The nanobody covered a patch of helices and neighbouring loops on an MmcB-related DNA repair protein from Alphaproteobacteria, a surface that mixed charged, polar and hydrophobic side chains. The target sequence may represent a single domain of that protein.

Target sequence: MGYAPLAEVTLPNGRRADLMALGRKGDIIIVEVKSGLEDFRIDRKWPDYAPYCDGFYFAVAPYFPEGILPDEPGLIVADAFGGAVIREAPVAPLAPARRKALTLAFARLGAMRAAGVKADTL

Starting nanobody (VHH): QVQLVESGGGLVQVGGSLRLSCVVSGSTFDLGLMGWYRQAPGKRREMVADITLGGNAEYAGSVKGRFTISRDNAKKTSYLQMNNVKPEDTGVYYCRLRDFEEYWGQGTQVTVSS

Here is the predicted structure of the unmutated complex.
């Protein structure tokens, strides 16, 4: 998809994002993976990711009943070979200063991991 | 520059109630985690409560059921409602904002008297 991903990122508010990705144009997305109905039932915290991305997606397996998820976030269906966007996330653009701060934090976290430093927090 | 200003501290009788307020000013980032910490003399600063932008709160075990954190995002203010206070609640209460940076208030004294 042309995105540079980091897995298991702890956001400044304490939420852990399953995947945070930076696009070639500087757009930032967060993806939360839902594997079972129990995951869906308790996910009332997904709005806490909005301050840290331009768009938010749930990612689910192909057989997952899509109608159970909230209809506002984006939706990705993924398997072992790849994923497809089924519903585009509404775009809530980050303010410019916030985008720069997130991009810098993303880059620093990525660099630390590439150097073998255990780091999970933006 | 970001400033956090606490208010509402003071003397309160055991079993009584007190409400602390924290106003954030000078920030373009008021989307972060707001929280309250406290420090008694000779002890480490400890978490009391925090609350996300979306209103999801967490509490220290010692205050669950007695204290309530809330926030008014339009006013950039967090509140700590302290009910049924105990002597061990005595200390300096600090407001905290965590986003990309961490900011602290100067603290407000709460003294629980018998």
């Amino acid at each position: 998809m042309g995105y540079a991903p980091l897995a298991e990122v702890t956001l400044p508010n304490g939420r852990r994002a399953d995947l945070m990705a930076l696009g070639r144009k500087g757009d930032i997305i967060i993806v939360e993976v839902k594997s079972g109905l129990e995951d869906f039932r308790i996910d009332r915290k997904w709005p806490d990711y909005a301050p840290y991305c331009d768009g938010f997606y749930f990612a689910v397996a192909p057989y997952f009943p899509e109608g159970i998820l909230p209809d506002e976030p984006g939706l990705i269906v993924a398997d072992a070979f790849g994923g497809a966007v089924i519903r585009e996330a509404p775009v809530a653009p980050l303010a410019p200063a916030r985008r720069k701060a997130l991009t810098l934090a993303f880059a620093r976290l990525g660099a630390m991991r590439a150097a073998g430093v255990k780091a999970d927090t933006l | 520059q970001v400033q956090l200003v606490e208010s509402g501290g003071g003397l309160v009788q055991v079993g009584g109630s007190l409400r602390l307020s924290c106003v954030v000013s000078g920030s373009t980032f008021d989307l972060g985690l707001m929280g309250w910490y406290r420090q008694a003399p000779g002890k480490r600063r400890e978490m009391v409560a925090d609350i996300t932008l979306g209103g999801n709160a967490e509490y220290a075990g010692s205050v669950k059921g007695r204290f309530t954190i809330s926030r008014d995002n339009a006013k950039k203010t967090s509140y700590l409602q302290m009910n049924n206070v105990k002597p061990e609640d005595t200390g300096v209460y600090y407001c905290r904002l965590r986003d990309f940076e961490e900011y602290w208030g100067q603290g407000t004294q709460v003294t629980v008297s018998s």

In the starting complex, CDR1 lay against target N13, P51, A97 and R98, CDR2 against target D48 and P51, and CDR3 against target P12, Y52, R98, A101 and L102. Residues are numbered sequentially along each chain, not by an antibody scheme, and all substitutions were in the binder. Every structure and every effect of a substitution was inferred from computation, and none was measured. Each mutant was made from the running best, initially the starting nanobody, and compared with it.

## Mutant 1: F29I and L31Y

F29I and L31Y were predicted to make the nanobody bind about as well as before, and neither was kept. In CDR1, F29 had rested against target A97 and R98, whereas isoleucine made no lasting contact. Y31 met target P51 and R98 just as leucine had. The phenylalanine's contacts therefore seemed to be worth little, unless the tyrosine made up for their loss.

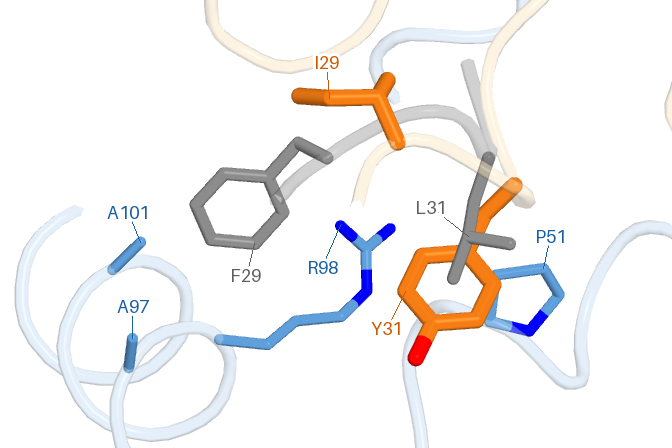
F29I and L31Y near target P51, A97, R98 and A101, with old side chains in gray, new ones in orange and target residues in blue. Only one of the repeated predictions is pictured each time, with dashes for its possible hydrogen bonds; only those that persist from model to model count as bonds in the text.

## Mutant 2: G32A and F100S

Predicted binding after G32A and F100S was much weaker, and the pair was dropped. Binder G32 had only grazed target Y52, but F100 in CDR3 had nestled among target P12, Y52, A101 and L102. The mutant could not be placed reliably on the target. Trading a large hydrophobic ring for a small polar group was the likelier cause, although the added methyl at position 32 may have contributed.

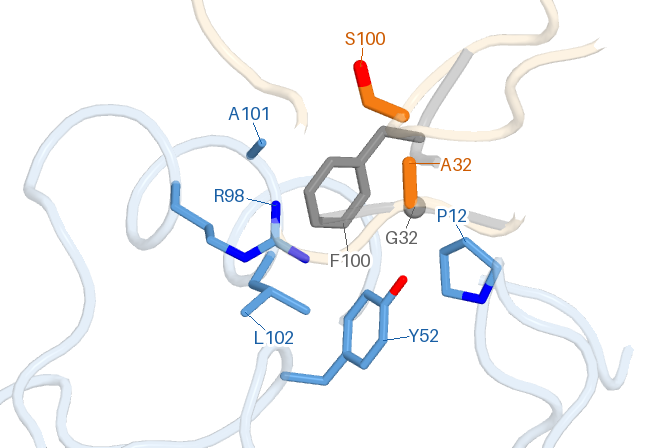
F100S and G32A, laid onto the earlier design's pose, with target P12, Y52, R98, A101 and L102.

## Mutant 3: E58Y and R98V

After E58Y and R98V, the modelled affinity was far lower, so both were discarded. Binder E58 in CDR2 had lightly touched target K45, and the binder's own R98 in CDR3 had brushed target P12 and T121. Such faint contacts did not explain why the mutant had no dependable binding mode. Losing an acid near a target lysine, or disturbing the base of CDR3, could have been responsible.

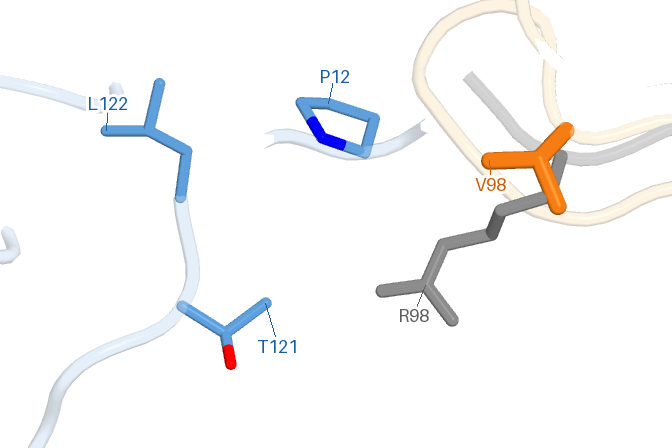
Binder R98V, laid onto the earlier design's pose, with target P12, T121 and L122.

## Mutant 4: L31W and L53W

L31W and L53W had essentially no effect on computed binding and were not carried forward. W31 kept leucine's contacts with target P51 and R98, and W53 in CDR2 stayed against target P51. Elsewhere, binder F29 lost touch with target R98, and binder F100 with target Y52. Both positions evidently had room for a large ring, but the extra bulk reached no new partners.

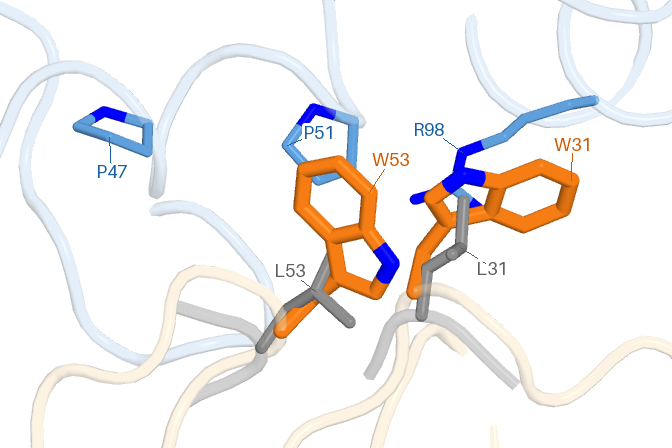
L31W and L53W beside target P47, P51 and R98.

## Mutant 5: L33Y

L33Y was predicted to make the nanobody bind far worse and was rejected. L33, at the end of CDR1, had sat against target N13 in a loop, and with tyrosine there the complex could not be modelled with confidence. This substitution came alone, so the position mattered more than its modest contact suggested. The longer, rigid ring may not have fitted the space that leucine filled.

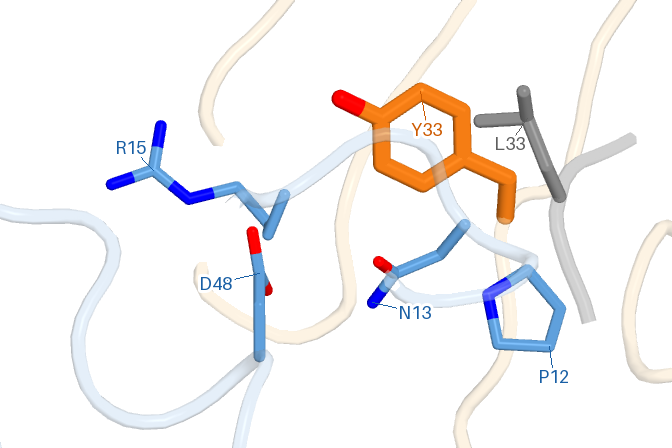
L33Y with target P12, N13, R15 and D48.

## Mutant 6: F29D and L53V

Computed binding after F29D and L53V was stronger, and this mutant became the running best. D29 gave up phenylalanine's contact with target A97, but stayed against target R98 and formed a salt bridge with it. The shorter V53 only skimmed target P51, and the backbone of binder G54 lost its hydrogen bond to target D48. The new charge pair was the most plausible source of the gain, though neither substitution was tested alone.

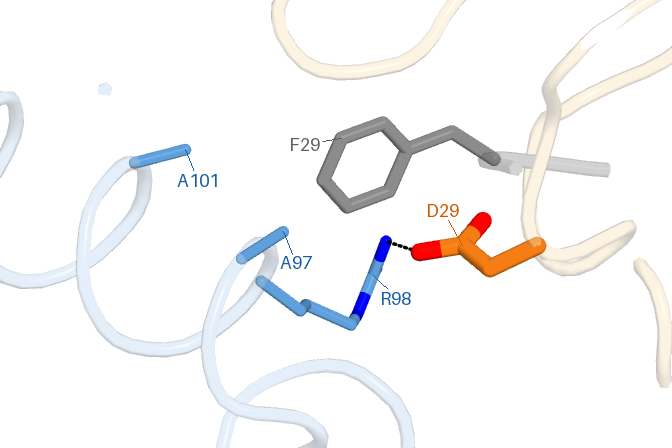
F29D with target A97, R98 and A101.

## Mutant 7: G54A

After G54A, the predicted affinity was higher, and the alanine joined D29 and V53 in the running best. Glycine at this CDR2 position had been left with only a marginal contact to target D48. Alanine instead settled against target P47, in the same helix. A methyl group suits the nonpolar ring of a proline, and that small added contact probably accounted for the improvement.

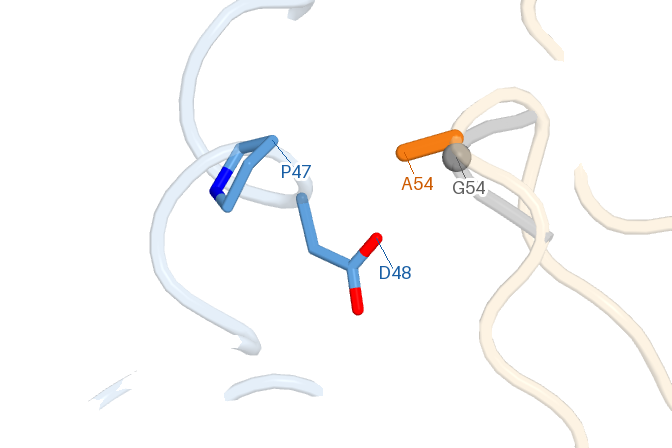
G54A with target P47 and D48.

## Mutant 8: D29Y and F100L

D29Y and F100L greatly weakened modelled binding, and neither was retained. Y29 lost the salt bridge to target R98 and found no steady partner. In the running best, F100 had reached target P12, Y52, R98, A101 and L102, but leucine reached only A101 and L102. It was hydrophobic, yet apparently too small to span the site. Either loss could have driven the decline.

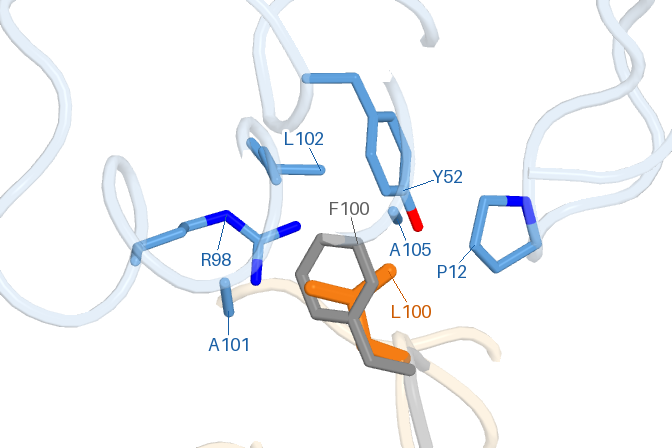
F100L with target P12, Y52, R98, A101, L102 and A105.

## Mutant 9: L31E

L31E was predicted to leave the nanobody binding much as it had, so leucine stayed. Glutamate lay against the same target residues, P51 and R98, but formed no salt bridge with the arginine. Placing an acid near target R98 was thus not enough for a gain. Position 31 seemed to supply general contact that quite different side chains could provide.

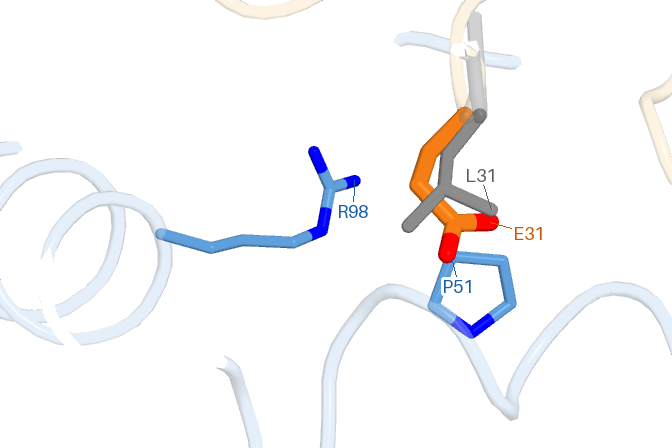
L31E with target P51 and R98.

## Mutant 10: L33Q and D99F

Modelled binding after L33Q and D99F was far weaker, and the running best was unchanged. Binder D99 in CDR3 had made a hydrogen bond to target Y52 and a salt bridge to target R98, neither of which a phenylalanine side chain can form. Glutamine also put a polar amide where leucine had met target N13. No trustworthy arrangement of the complex emerged, and the two effects could not be separated.

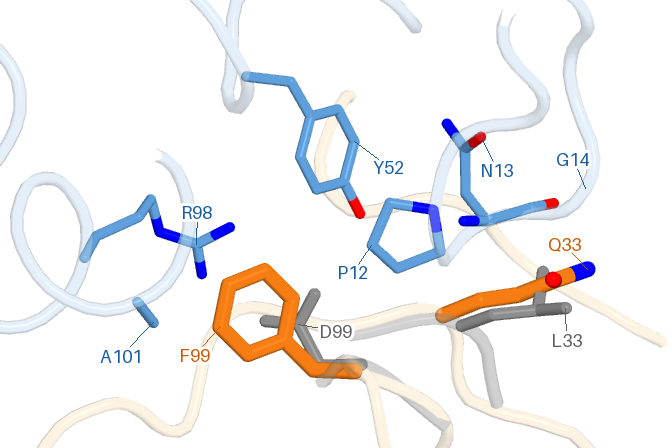
D99F and L33Q with target P12, N13, G14, Y52, R98 and A101.

## Mutant 11: F100Y

After F100Y, the computed affinity was lower, and phenylalanine was kept. Tyrosine preserved the contacts with target P12, Y52, A101 and L102 but lost the one with target R98. The decline was milder than in the double mutants with serine or leucine here, consistent with a need for an aromatic ring. The added hydroxyl may have been awkward to accommodate in a largely nonpolar site.

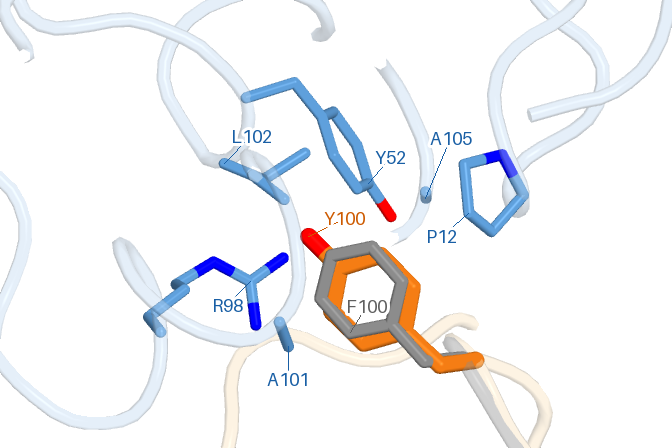
F100Y with target P12, Y52, R98, A101, L102 and A105.

## Mutant 12: D29G and L33P

D29G and L33P sharply weakened predicted binding and were set aside. Glycine removed the acid that had paired with target R98. Proline replaced the leucine next to target N13 and, with its constrained backbone, may have distorted the end of CDR1. The mutant's position on the target was uncertain, so these explanations rested on the old contacts alone.

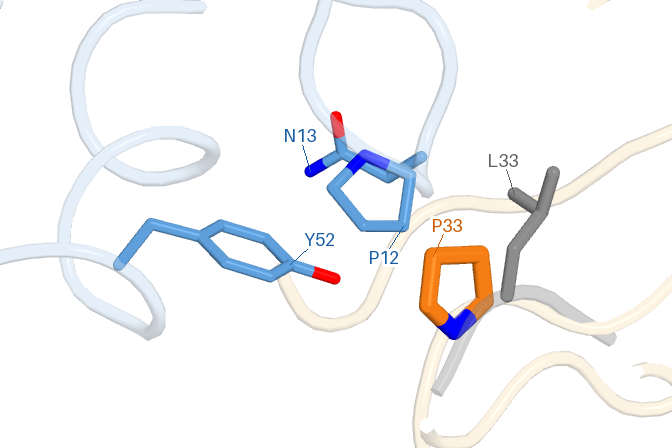
L33P, laid onto the earlier design's pose, with target P12, N13 and Y52.

## Mutant 13: L33R and F100D

L33R and F100D were expected from the model to make the nanobody bind far worse, and both were dropped. They put charges in place of the hydrophobic side chains that had met target N13 and the cluster of target P12, Y52, A101 and L102. No convincing complex was obtained. Burying either charge would probably have been costly, and nearby target R98 apparently could not rescue the aspartate.

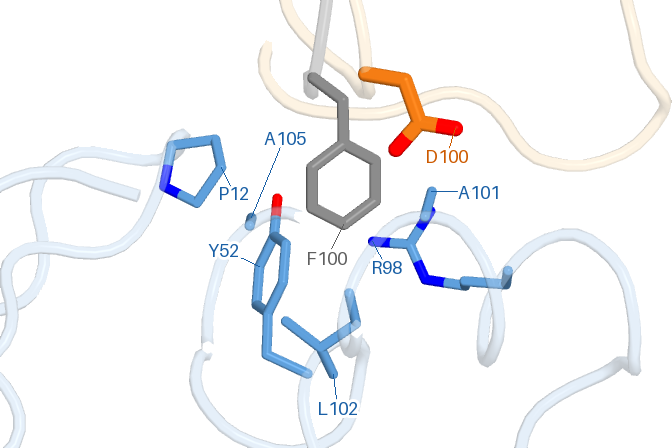
F100D, laid onto the earlier design's pose, with target P12, Y52, R98, A101, L102 and A105.

## Mutant 14: L31M and F100T

Predicted binding after L31M and F100T was much weaker, and the mutant was not kept. Methionine maintained leucine's contacts with target P51 and R98. T100, like L100 earlier, held on to target A101 and L102 but lost P12, Y52 and R98. Since position 31 had tolerated varied side chains, the missing ring was the probable cause.

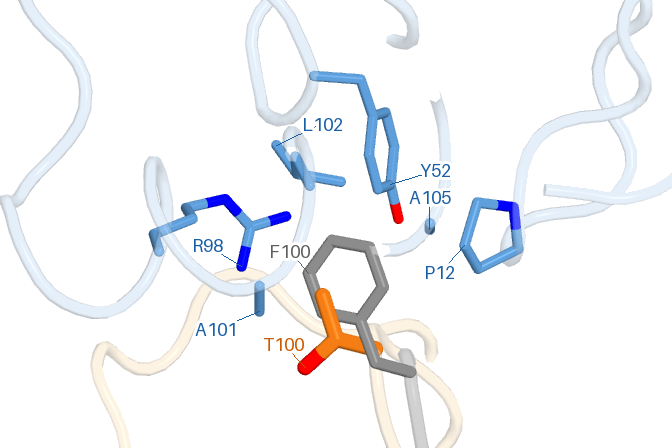
F100T with target P12, Y52, R98, A101, L102 and A105.

## Mutant 15: N56S

After N56S, the modelled affinity was about the same, and asparagine remained. N56 in CDR2 had both hydrogen-bonded to target D48 and rested against it. Serine kept the hydrogen bond while giving up the broader contact. This suggested that a small polar side chain able to reach the target's carboxylate was sufficient.

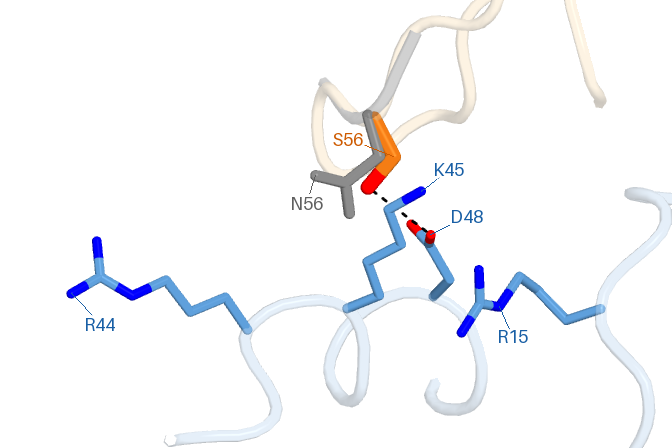
N56S with target R15, R44, K45 and D48.

## Mutant 16: L33D

L33D severely weakened computed binding and was discarded. Where leucine had lain against target N13, aspartate offered a shorter, charged side chain, and the nanobody no longer took up a well-defined position. A larger aromatic residue and a smaller acidic one had now each been harmful alone. The site probably depended on both leucine's shape and its nonpolar character.

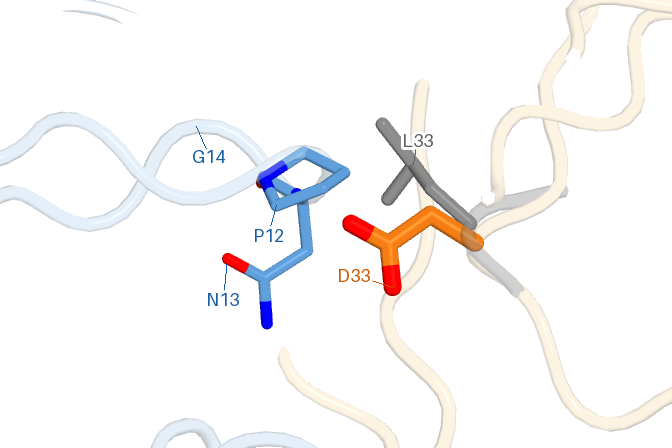
L33D, laid onto the earlier design's pose, with target P12, N13 and G14.

## Mutant 17: L31H and R98K

L31H and R98K were predicted to make the nanobody bind better, and the mutant became the running best. H31 met target P51 and R98, as leucine had. Binder R98 had brushed target P12, T121 and L122, while K98 kept the positive charge and only the faint contact with P12. These contacts did not explain the gain, and it could not be assigned to either substitution.

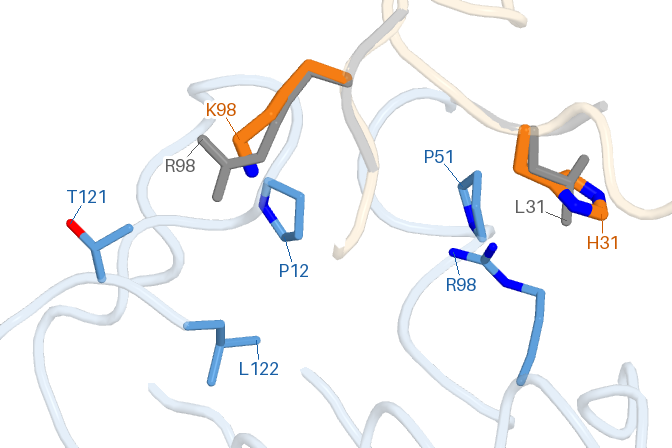
Binder L31H and R98K with target P12, P51, R98, T121 and L122.

## The resulting design

Mutant 17 was the best design overall, carrying F29D, L31H, L53V, G54A and R98K. Its interface was modelled with confidence, and it was predicted to bind far better than the starting nanobody.

Final sequence: QVQLVESGGGLVQVGGSLRLSCVVSGSTDDHGLMGWYRQAPGKRREMVADITVAGNAEYAGSVKGRFTISRDNAKKTSYLQMNNVKPEDTGVYYCRLKDFEEYWGQGTQVTVSS

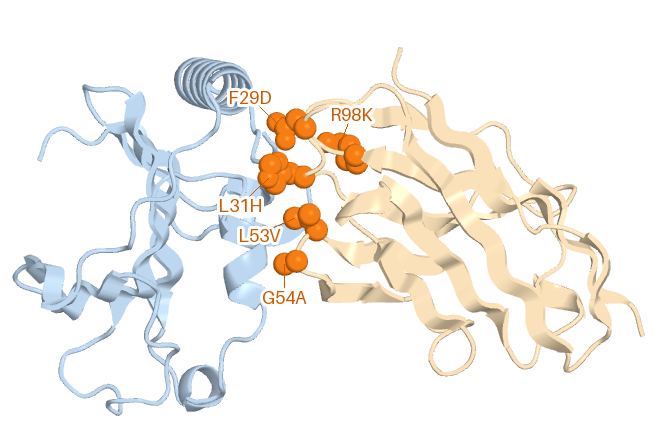
The whole final complex, with the target in pale blue, the binder in pale orange and the side chains that differ from the start as orange spheres.

## What the predictions favored

The predictions favored phenylalanine at binder position 100, spanning target P12, Y52, A101 and L102, and leucine at position 33, against target N13. Every mutant that replaced either fared worse. Even tyrosine was costly at 100, and smaller or charged residues there appeared only in much weaker double mutants. At 33, bulky, polar, charged and proline replacements were all best avoided.

Around these hydrophobic contacts, the preferred design paired acids with the target's basic residues. Binder D29 and D99 both formed salt bridges with target R98, and D99 also hydrogen-bonded to target Y52. Binder E58 bridged to target R15 and K45 in the final model. Each acid was removed only alongside another substitution, so its individual worth remained uncertain, but all those mutants had much weaker predicted binding.

In CDR2, the models favored small polar side chains for hydrogen bonds to target D48, supplied by T52 and by asparagine or serine at 56, together with alanine at 54 against target P47. Positions 31 and 53 were permissive, although extra bulk there brought no benefit. Histidine at 31 and lysine at binder position 98 were favored as a pair, for reasons the contacts did not reveal.